Scientist: A proline in one of the target's loops offers a binder both a nonpolar ring to lean on and a backbone oxygen to hydrogen-bond with. The target is deoxyuridine 5'-triphosphate nucleotidohydrolase, and its sequence is MTVFCELDSGGELPEYTTPGAAGADLRANIEEPIALLPGQRALIPTGIKAEIPEGYELQVRPRSGLALKHGITVLNSPGTIDSDYRGEIRVILINFGDSTFIIEPKMRIAQVVLSPVVQATFVVKQESLAETARGSGGFGHTGAS

The starting design is a minibinder of 76 residues: GLARIANVRVFPNRGPRVIIDMEEDERRWEEVKALLRRRFGDRVILELTYAPQGQLYLVVNTSRELVQDVVDFVNQ

A model of the two together, with the target as the first chain:
């Protein structure tokens, strides 16, 4: 599947790091480092605009290493990029760690996953919803107490 | 100023903080922190932090009104 891109100055294409990678890495397109203090969030440019095929989205997801080692995640993960969006891909990073995190130019800050999408038609049912074994059972439902 | 004692780059990081990039040297960083504390006292909060790739930065948290004073002091 091909995703055509435009790059701003300093932008780099997303990159899959292994043959089995599900996500392609996104790099920060910033000229100077950004300090992200515990609890702070920042909008990080990538310099990428993408032509996503109809029927697909790009999902912006955190990198597991940044999440584990530094508490860095993508605040709105998975960040949905619609197939008709032509603006710059930007990443909302948040620091849930306990130490300041430095975002450097060209750092791999997130990843994107190309995923098929299905648009639903939502309709109010005039009768009760169909029954299932789970029913309205939520988190922690086990049957007998 | 700090420019005379260290090879520094200063980034006024859009807000009440300044990022200082120096050659890595624990002794030099202690001198830099001491000079900033001497000049600004408790109006700055100093944090040394490593970027994931190993580069060491000094983060100077201060008030918006002092950011330029800190930048000027570092560049003297």
């Amino acid at each position: 599947m091909t995703v055509f891109c435009e790059l701003d100055s300093g932008g780099e294409l997303p990159e899959y790091t292994t043959p089995g990678a599900a996500g392609a890495d996104l790099r920060a397109n910033i000229e100077e480092p950004i300090a992200l203090l515990p609890g702070q969030r920042a909008l990080i440019p990538t310099g990428i605009k993408a032509e996503i095929p109809e029927g697909y989205e790009l999902q912006v997801r955190p990198r597991s290493g940044l999440a584990l080692k530094h508490g860095i995640t993508v605040l709105n993960s998975p960040g949905t990029i619609d197939s008709d969006y032509r603006g710059e891909i930007r990443v909302i990073l948040i620091n849930f760690g306990d130490s300041t995190f430095i975002i450097e130019p060209k750092m791999r800050i997130a990843q994107v996953v190309l995923s098929p999408v299905v648009q639903a038609t939502f309709v109010v049912k005039q009768e009760s919803l169909a029954e299932t074994a789970r029913g309205s059972g939520g988190f922690g439902h086990t049957g007998a107490s | 100023g700090l420019a005379r004692i260290a090879n520094v780059r200063v980034f006024p990081n859009r807000g009440p903080r300044v990022i200082i990039d120096m050659e890595e040297d624990e002794r030099r960083w202690e001198e830099v922190k001491a000079l900033l504390r001497r000049r600004f006292g408790d109006r700055v909060i100093l944090e040394l932090t490593y970027a994931p790739q190993g580069q060491l930065y000094l983060v100077v948290n201060t008030s918006r009104e002092l950011v330029q004073d800190v930048v000027d002091f570092v560049n003297q």

Colleague: That proline is Pro33. The binder's strands cover it and its neighbours, along with a second stretch of the target running from Thr100 to Met107. Every structure and binding outcome here is computed, and nothing is measured.

Scientist: What happens on changing the binder's phenylalanine 11 to aspartate?

Colleague: That is predicted to weaken binding. Phe11, on the first strand, rests against the target's Glu32 and Pro33, whereas the variant has no reliable placement. Aspartate removes the ring and may put a negative charge beside Glu32.

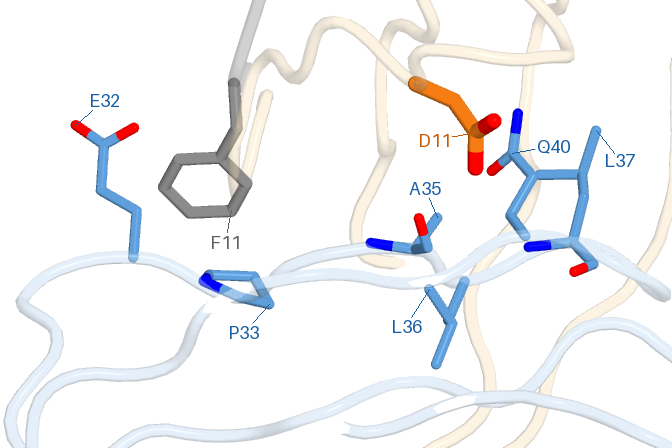
Phenylalanine 11 to aspartate, overlaid on the parent pose, with the old side chain gray, the new one orange and target residues, including Glu32 and Pro33, blue. Here and below, any dashes link polar atoms that lie close in one sampled model; the text follows the consensus of the predictions, so the two can differ.

Scientist: And glutamine 55 to arginine?

Colleague: The predicted effect is neutral, so the parent sequence stays. Either side chain on the fourth strand only grazes the target's Glu104. Elsewhere, the binder's Ala6 and Asn7 take over from Phe11 against the target's Glu32 and Pro33.

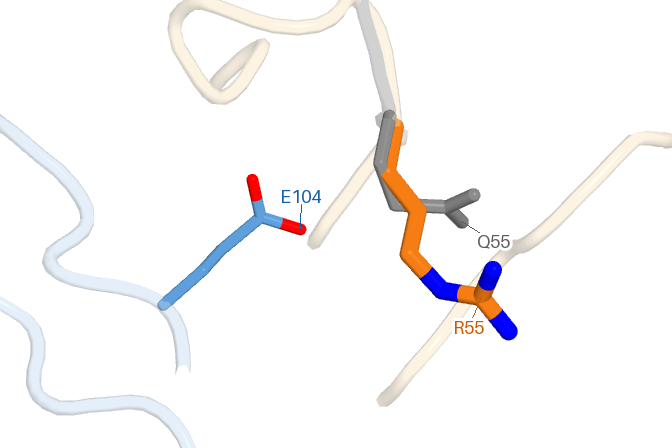
Glutamine 55 to arginine, beside the target's Glu104.

Scientist: What about asparagine 13 to glutamate with glutamate 47 to glutamine?

Colleague: The pair is predicted to destabilize the complex. Asn13, in a loop, hydrogen-bonds to the target backbone at Pro33 and Ala35. Glu47, on the third strand, bonds to both backbone and side chain of the target's Thr100. Each change alters the pattern of donors and acceptors, but the variant's position is uncertain and either could be responsible.

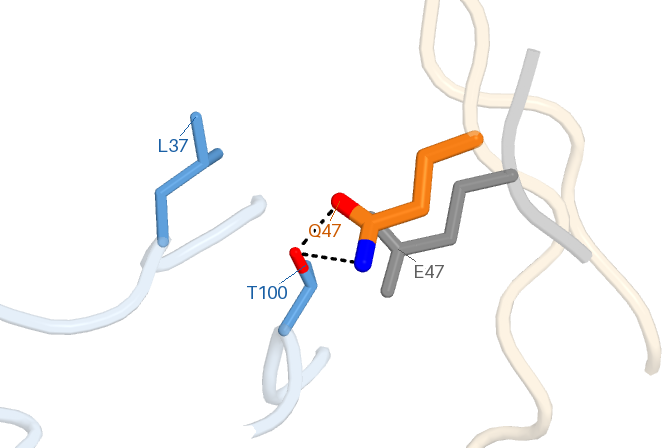
Glutamate 47 to glutamine, with the target's Leu37 and Thr100.

Scientist: Suppose the only change is glutamate 47 to serine.

Colleague: The predicted effect is negative, and no clear binding arrangement emerges. Serine is probably too short to reproduce the hydrogen bonds that glutamate makes with the target's Thr100, and it lacks the charge.

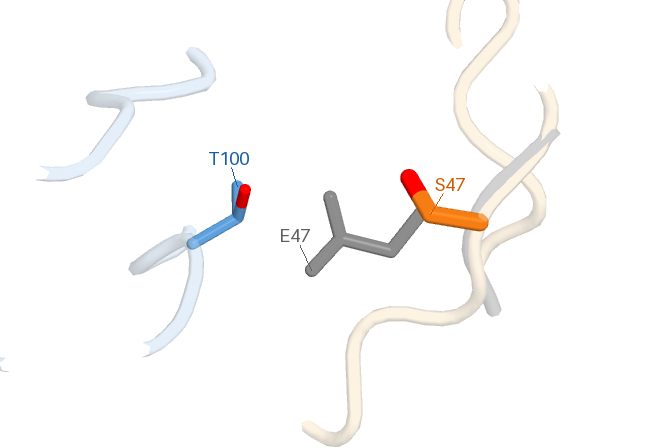
Glutamate 47 to serine, overlaid on the parent pose near the target's Thr100.

Scientist: How about phenylalanine 11 to leucine plus proline 52 to leucine?

Colleague: Together they are predicted to weaken binding. The loop residue Pro52 nestles against the target's His70, Phe101 and Met107, while Phe11 covers Glu32 and Pro33. Neither leucine can be placed with confidence. Both are still nonpolar, so shape or loop rigidity may matter, though the changes cannot be separated.

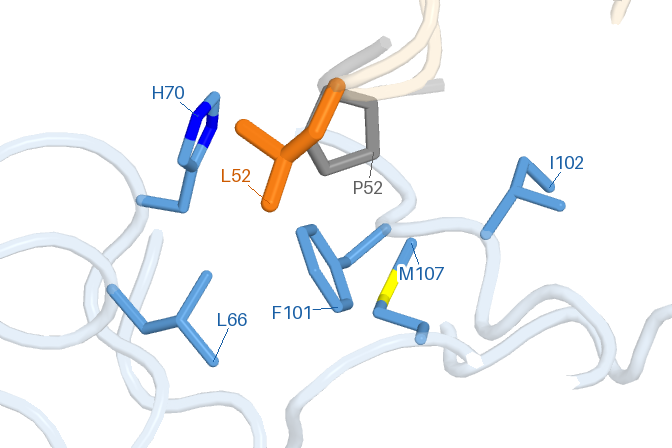
Proline 52 to leucine, near the target's His70, Phe101 and Met107.

Scientist: What do arginine 17 to threonine and isoleucine 19 to glutamine do?

Colleague: Their predicted effect is negative. On the second strand, Arg17 lies against the target's Leu37 and hydrogen-bonds to Gln40, and Ile19 covers Pro33, Ile34 and Ala35. The new contacts are unresolved. Lost reach at 17 or a polar amide over a nonpolar patch at 19 could explain it.

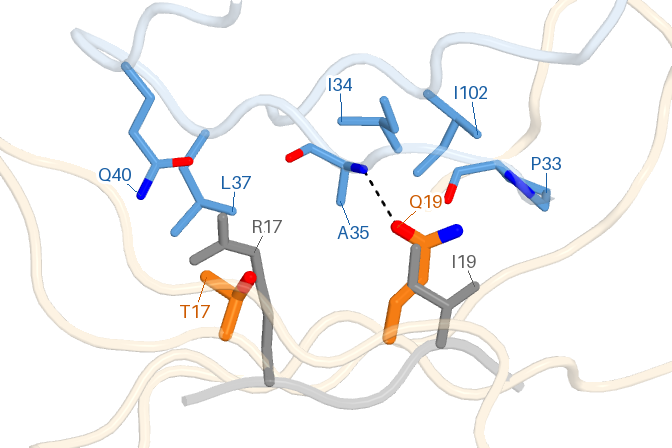
Arginine 17 to threonine and isoleucine 19 to glutamine, with the target's Pro33, Ile34, Ala35, Leu37 and Gln40.

Scientist: And phenylalanine 11 to arginine with isoleucine 19 to methionine?

Colleague: This variant is predicted to destabilize the complex. Both original residues touch the target's Pro33, and with their replacements the binder finds no definite position. Flexible chains may fit less snugly than a ring and a branched side chain, but neither change is isolated.

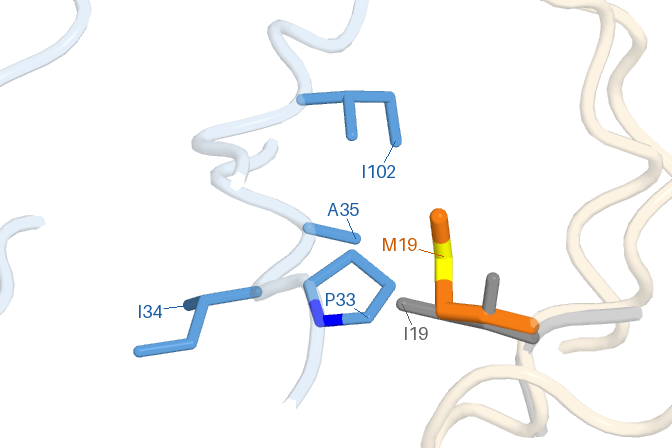
Isoleucine 19 to methionine, overlaid on the parent pose by the target's Pro33, Ile34 and Ala35.

Scientist: What of valine 59 to methionine?

Colleague: It is predicted to weaken binding. Val59, on the fourth strand, meets the target's Ala35. A longer side chain might crowd that spot, although the variant's geometry is too uncertain to show it.

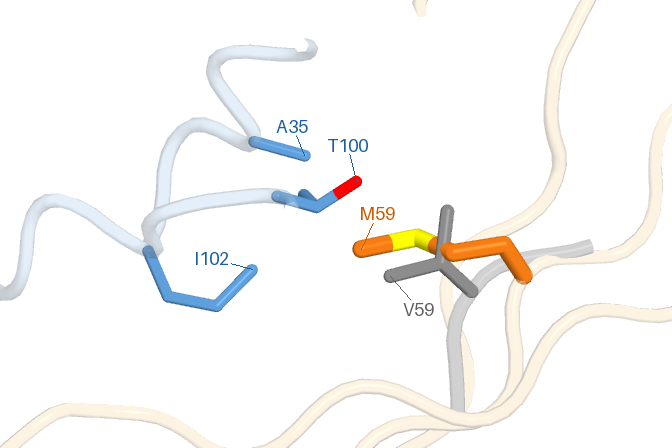
Valine 59 to methionine, with the target's Ala35, Thr100 and Ile102.

Scientist: How does tyrosine 57 to tryptophan fare?

Colleague: The predicted effect is negative. From the fourth strand, Tyr57 bridges both stretches of the target, touching Pro33, Ile102 and Glu104 and hydrogen-bonding to Glu104. Tryptophan yields no dependable arrangement, perhaps because it is bulkier and lacks the hydroxyl.

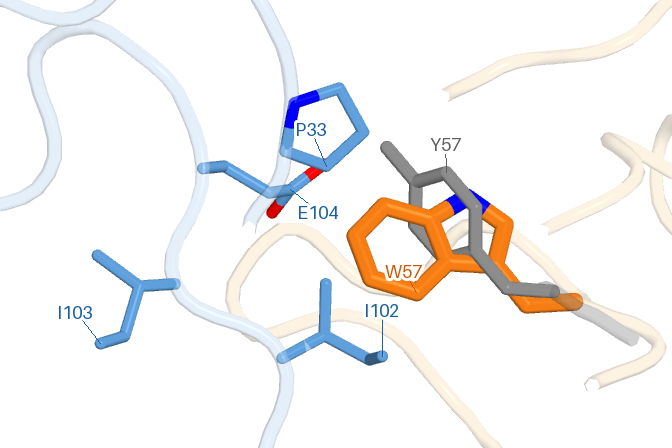
Tyrosine 57 to tryptophan, overlaid on the parent pose among the target's Pro33, Ile102 and Glu104.

Scientist: And asparagine 61 to leucine?

Colleague: That is predicted to destabilize the complex. Asn61, further along the same strand, only brushes the target's Leu37, yet with leucine the binder's placement becomes doubtful. So faint a contact does not explain the loss.

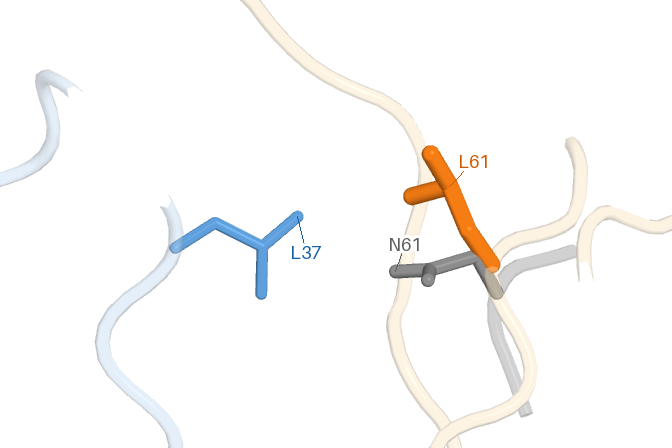
Asparagine 61 to leucine, beside the target's Leu37.

Scientist: What about tyrosine 57 to isoleucine?

Colleague: Isoleucine is predicted to weaken binding, and its contacts cannot be assigned. It has neither tyrosine's flat ring for the target's Pro33 and Ile102 nor its hydroxyl for Glu104. Taken with tryptophan, this suggests that nonpolar bulk alone is insufficient here.

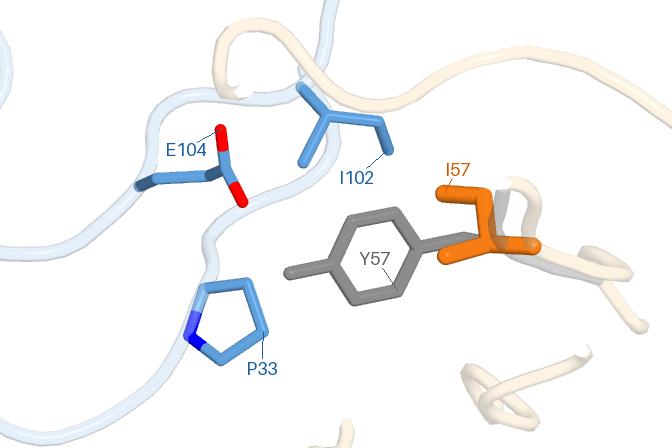
Tyrosine 57 to isoleucine, overlaid on the parent pose with the target's Pro33, Ile102 and Glu104.

Scientist: What comes of asparagine 13 to valine with glutamine 53 to serine?

Colleague: The pair is predicted to strengthen binding, and both enter the parent sequence. Val13 gives up asparagine's backbone hydrogen bonds and merely skims the target's Pro33. In another loop, Ser53 hydrogen-bonds to the target's Glu104, which Gln53 hardly touches. That bond may outweigh the loss, but neither change can take the credit alone.

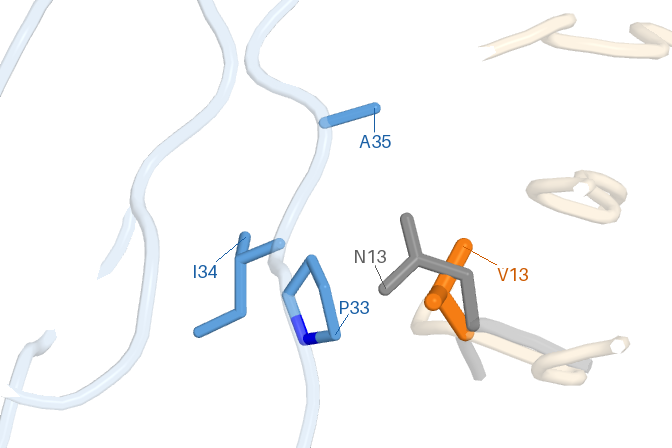
Asparagine 13 to valine, near the target's Pro33, Ile34 and Ala35.

Scientist: And asparagine 61 to glutamine?

Colleague: The predicted effect is positive, and Gln61 is kept. It settles against the target's Leu37, which asparagine scarcely reaches. Since leucine fares worse in the earlier parent sequence, the benefit may come from extra length with a polar tip.

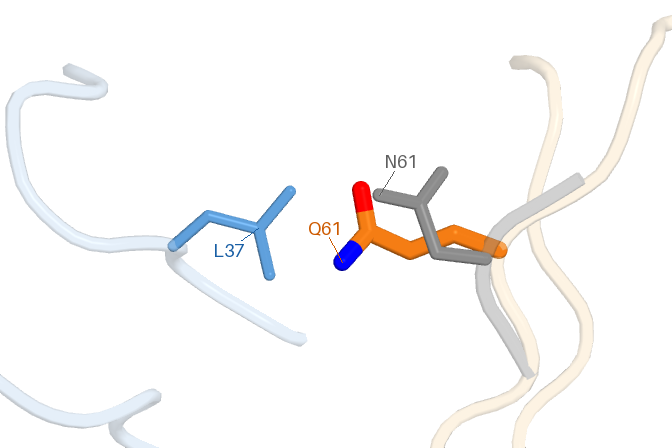
Asparagine 61 to glutamine, beside the target's Leu37.

Scientist: What does serine 53 to asparagine do?

Colleague: It is predicted to destabilize the complex severely. Ser53 hydrogen-bonds to the target's Glu104, while the variant has no trustworthy docking position. A small hydroxyl may suit that spacing better than a longer amide, which would also fit glutamine's marginal contact there.

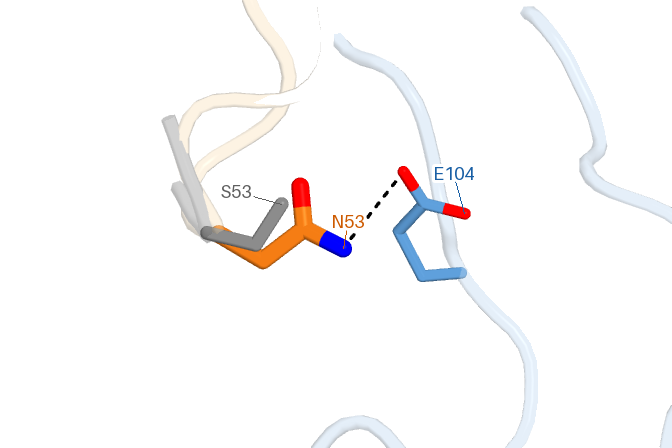
Serine 53 to asparagine, next to the target's Glu104.

Scientist: How about valine 13 to glutamine?

Colleague: This is predicted to stabilize the complex, and it carries forward. Where valine makes only glancing contact, Gln13 hydrogen-bonds to the target backbone at Pro33 and Ala35 and leans on Ile34. Restoring a neutral amide probably helps. Meanwhile the binder's Ile19 loses Ile34 and Ala35, and its Val59 shifts from Ala35 to Thr100.

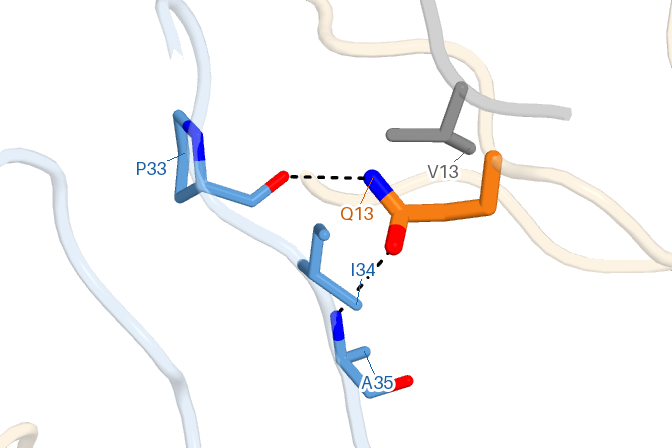
Valine 13 to glutamine, with the target's Pro33, Ile34 and Ala35.

Scientist: And arginine 9 to methionine?

Colleague: That is predicted to strengthen binding greatly, so Met9 joins the parent sequence. Arg9, on the first strand, has no consistent contact, whereas methionine lies on the target's Ile34 and Ala35. An uncharged, greasy chain plausibly suits that patch. The binder's Ala6 and Asn7 also replace Phe11 at Glu32 and Pro33, and Asn7 takes over from Gln13 in bonding to the Pro33 backbone.

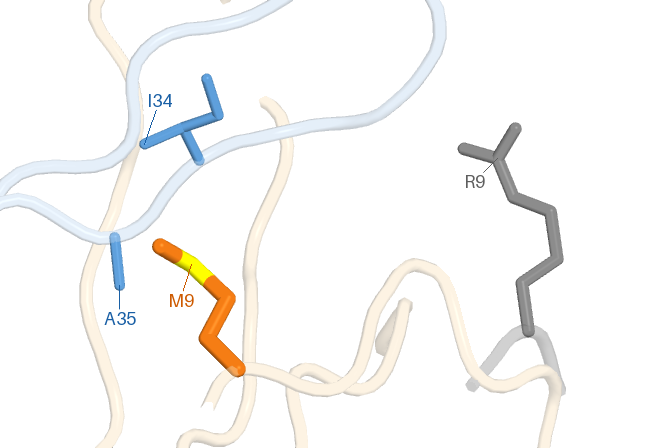
Arginine 9 to methionine, with the old binder overlaid on the new pose by the target's Ile34 and Ala35.

Scientist: What about asparagine 7 to aspartate plus threonine 49 to asparagine?

Colleague: The predicted effect is strongly negative, leaving no well-defined complex. Asn7 touches the target's Glu32 and bonds to the Pro33 backbone. Aspartate could not donate that bond and might repel Glu32. But Thr49, on the third strand, bonds to the target's Thr100 backbone and contacts Ile102, so its replacement could matter as much.

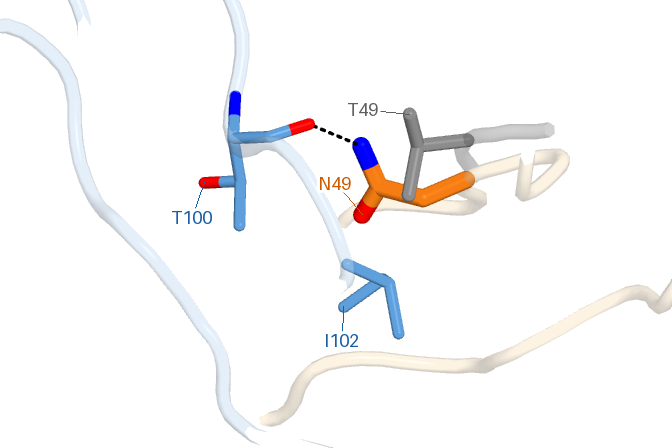
Threonine 49 to asparagine, near the target's Thr100 and Ile102.

Scientist: And arginine 17 to isoleucine with glutamate 47 to alanine?

Colleague: They are predicted to weaken binding sharply, and the binder sits differently. Ile17 still meets the target's Leu37, as arginine does. Ala47 now lies against Pro33, Ile34, Ala35 and Ile102, without glutamate's hydrogen bonds to Thr100. Losing that anchor may let the binder shift, though the change at 17 could contribute.

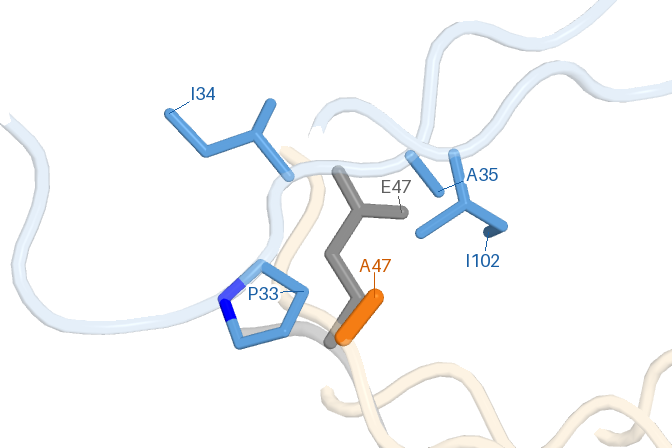
Glutamate 47 to alanine, with the old binder overlaid on the new pose among the target's Pro33, Ile34, Ala35 and Ile102.

Scientist: How does asparagine 7 to tyrosine fare?

Colleague: It is predicted to destabilize the complex greatly. Tyr7 rests on the target's Glu32 and Pro33 but lacks asparagine's backbone hydrogen bond. The binder's Ala6 also loses Pro33, and its Pro52 loses a contact with the target's Leu66. The ring apparently cannot substitute for a small, well-placed donor.

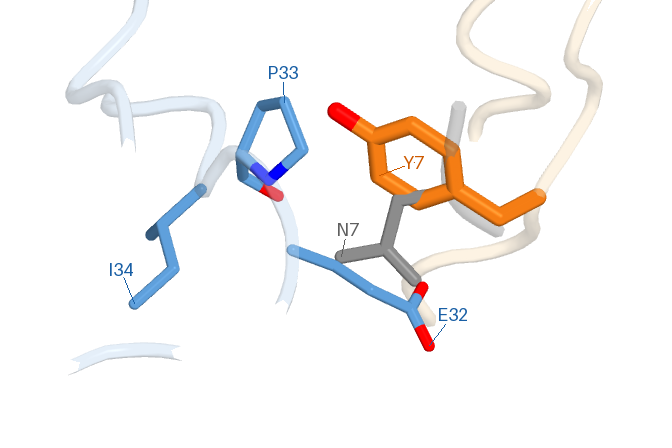
Asparagine 7 to tyrosine, with the target's Glu32, Pro33 and Ile34.

Scientist: Which design comes out best overall?

Colleague: The one that differs from the start by arginine 9 to methionine, asparagine 13 to glutamine, glutamine 53 to serine and asparagine 61 to glutamine. Together these are predicted to strengthen binding greatly, with a confidently modelled interface. Its sequence is GLARIANVMVFPQRGPRVIIDMEEDERRWEEVKALLRRRFGDRVILELTYAPSGQLYLVVQTSRELVQDVVDFVNQ

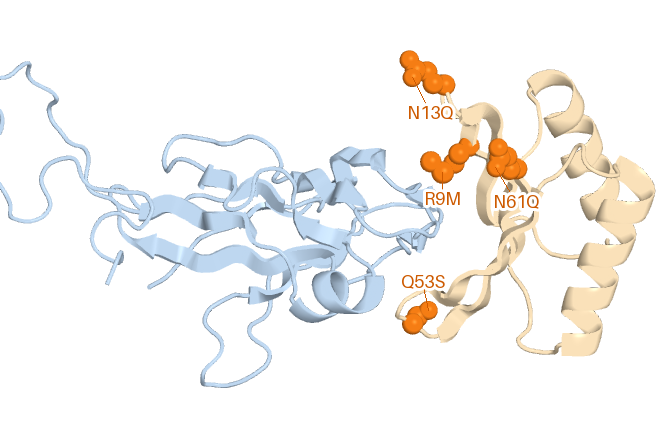
The whole final complex, with the target pale blue, the binder pale orange and side chains that differ from the start as orange spheres.

Scientist: So what does this target want from a binder?

Colleague: The predictions favor nonpolar cover held in place by hydrogen bonds. Along one stretch of the target, the binder's Ala6 covers Pro33, Met9 covers Ile34 and Ala35, and Ile19 adds to Ala35. Phe11 ends up against Ala35, Leu37 and Gln40, with the binder's Arg14 and Arg17 also on Leu37. A small amide at binder position 7 bonds to the Pro33 backbone, and Arg14 to that of Pro38.

Along the other stretch, they favor the binder's Glu47 and Thr49 as hydrogen-bond partners for Thr100, and a small hydroxyl at 53 for Glu104. Its Tyr57 spans both stretches, and its Pro52 fits against Leu66, Phe101 and Met107. Glutamine is favored at binder positions 13 and 61, though neither holds a steady contact in the final model.

The predictions argue against aspartate at 11, tyrosine at 7, asparagine at 53, methionine at 59 and leucine at 61, and against shortening Glu47 or trading Tyr57 for other bulky groups. The evidence at 17, 19, 49 and 52 is less direct, because those positions change only in pairs.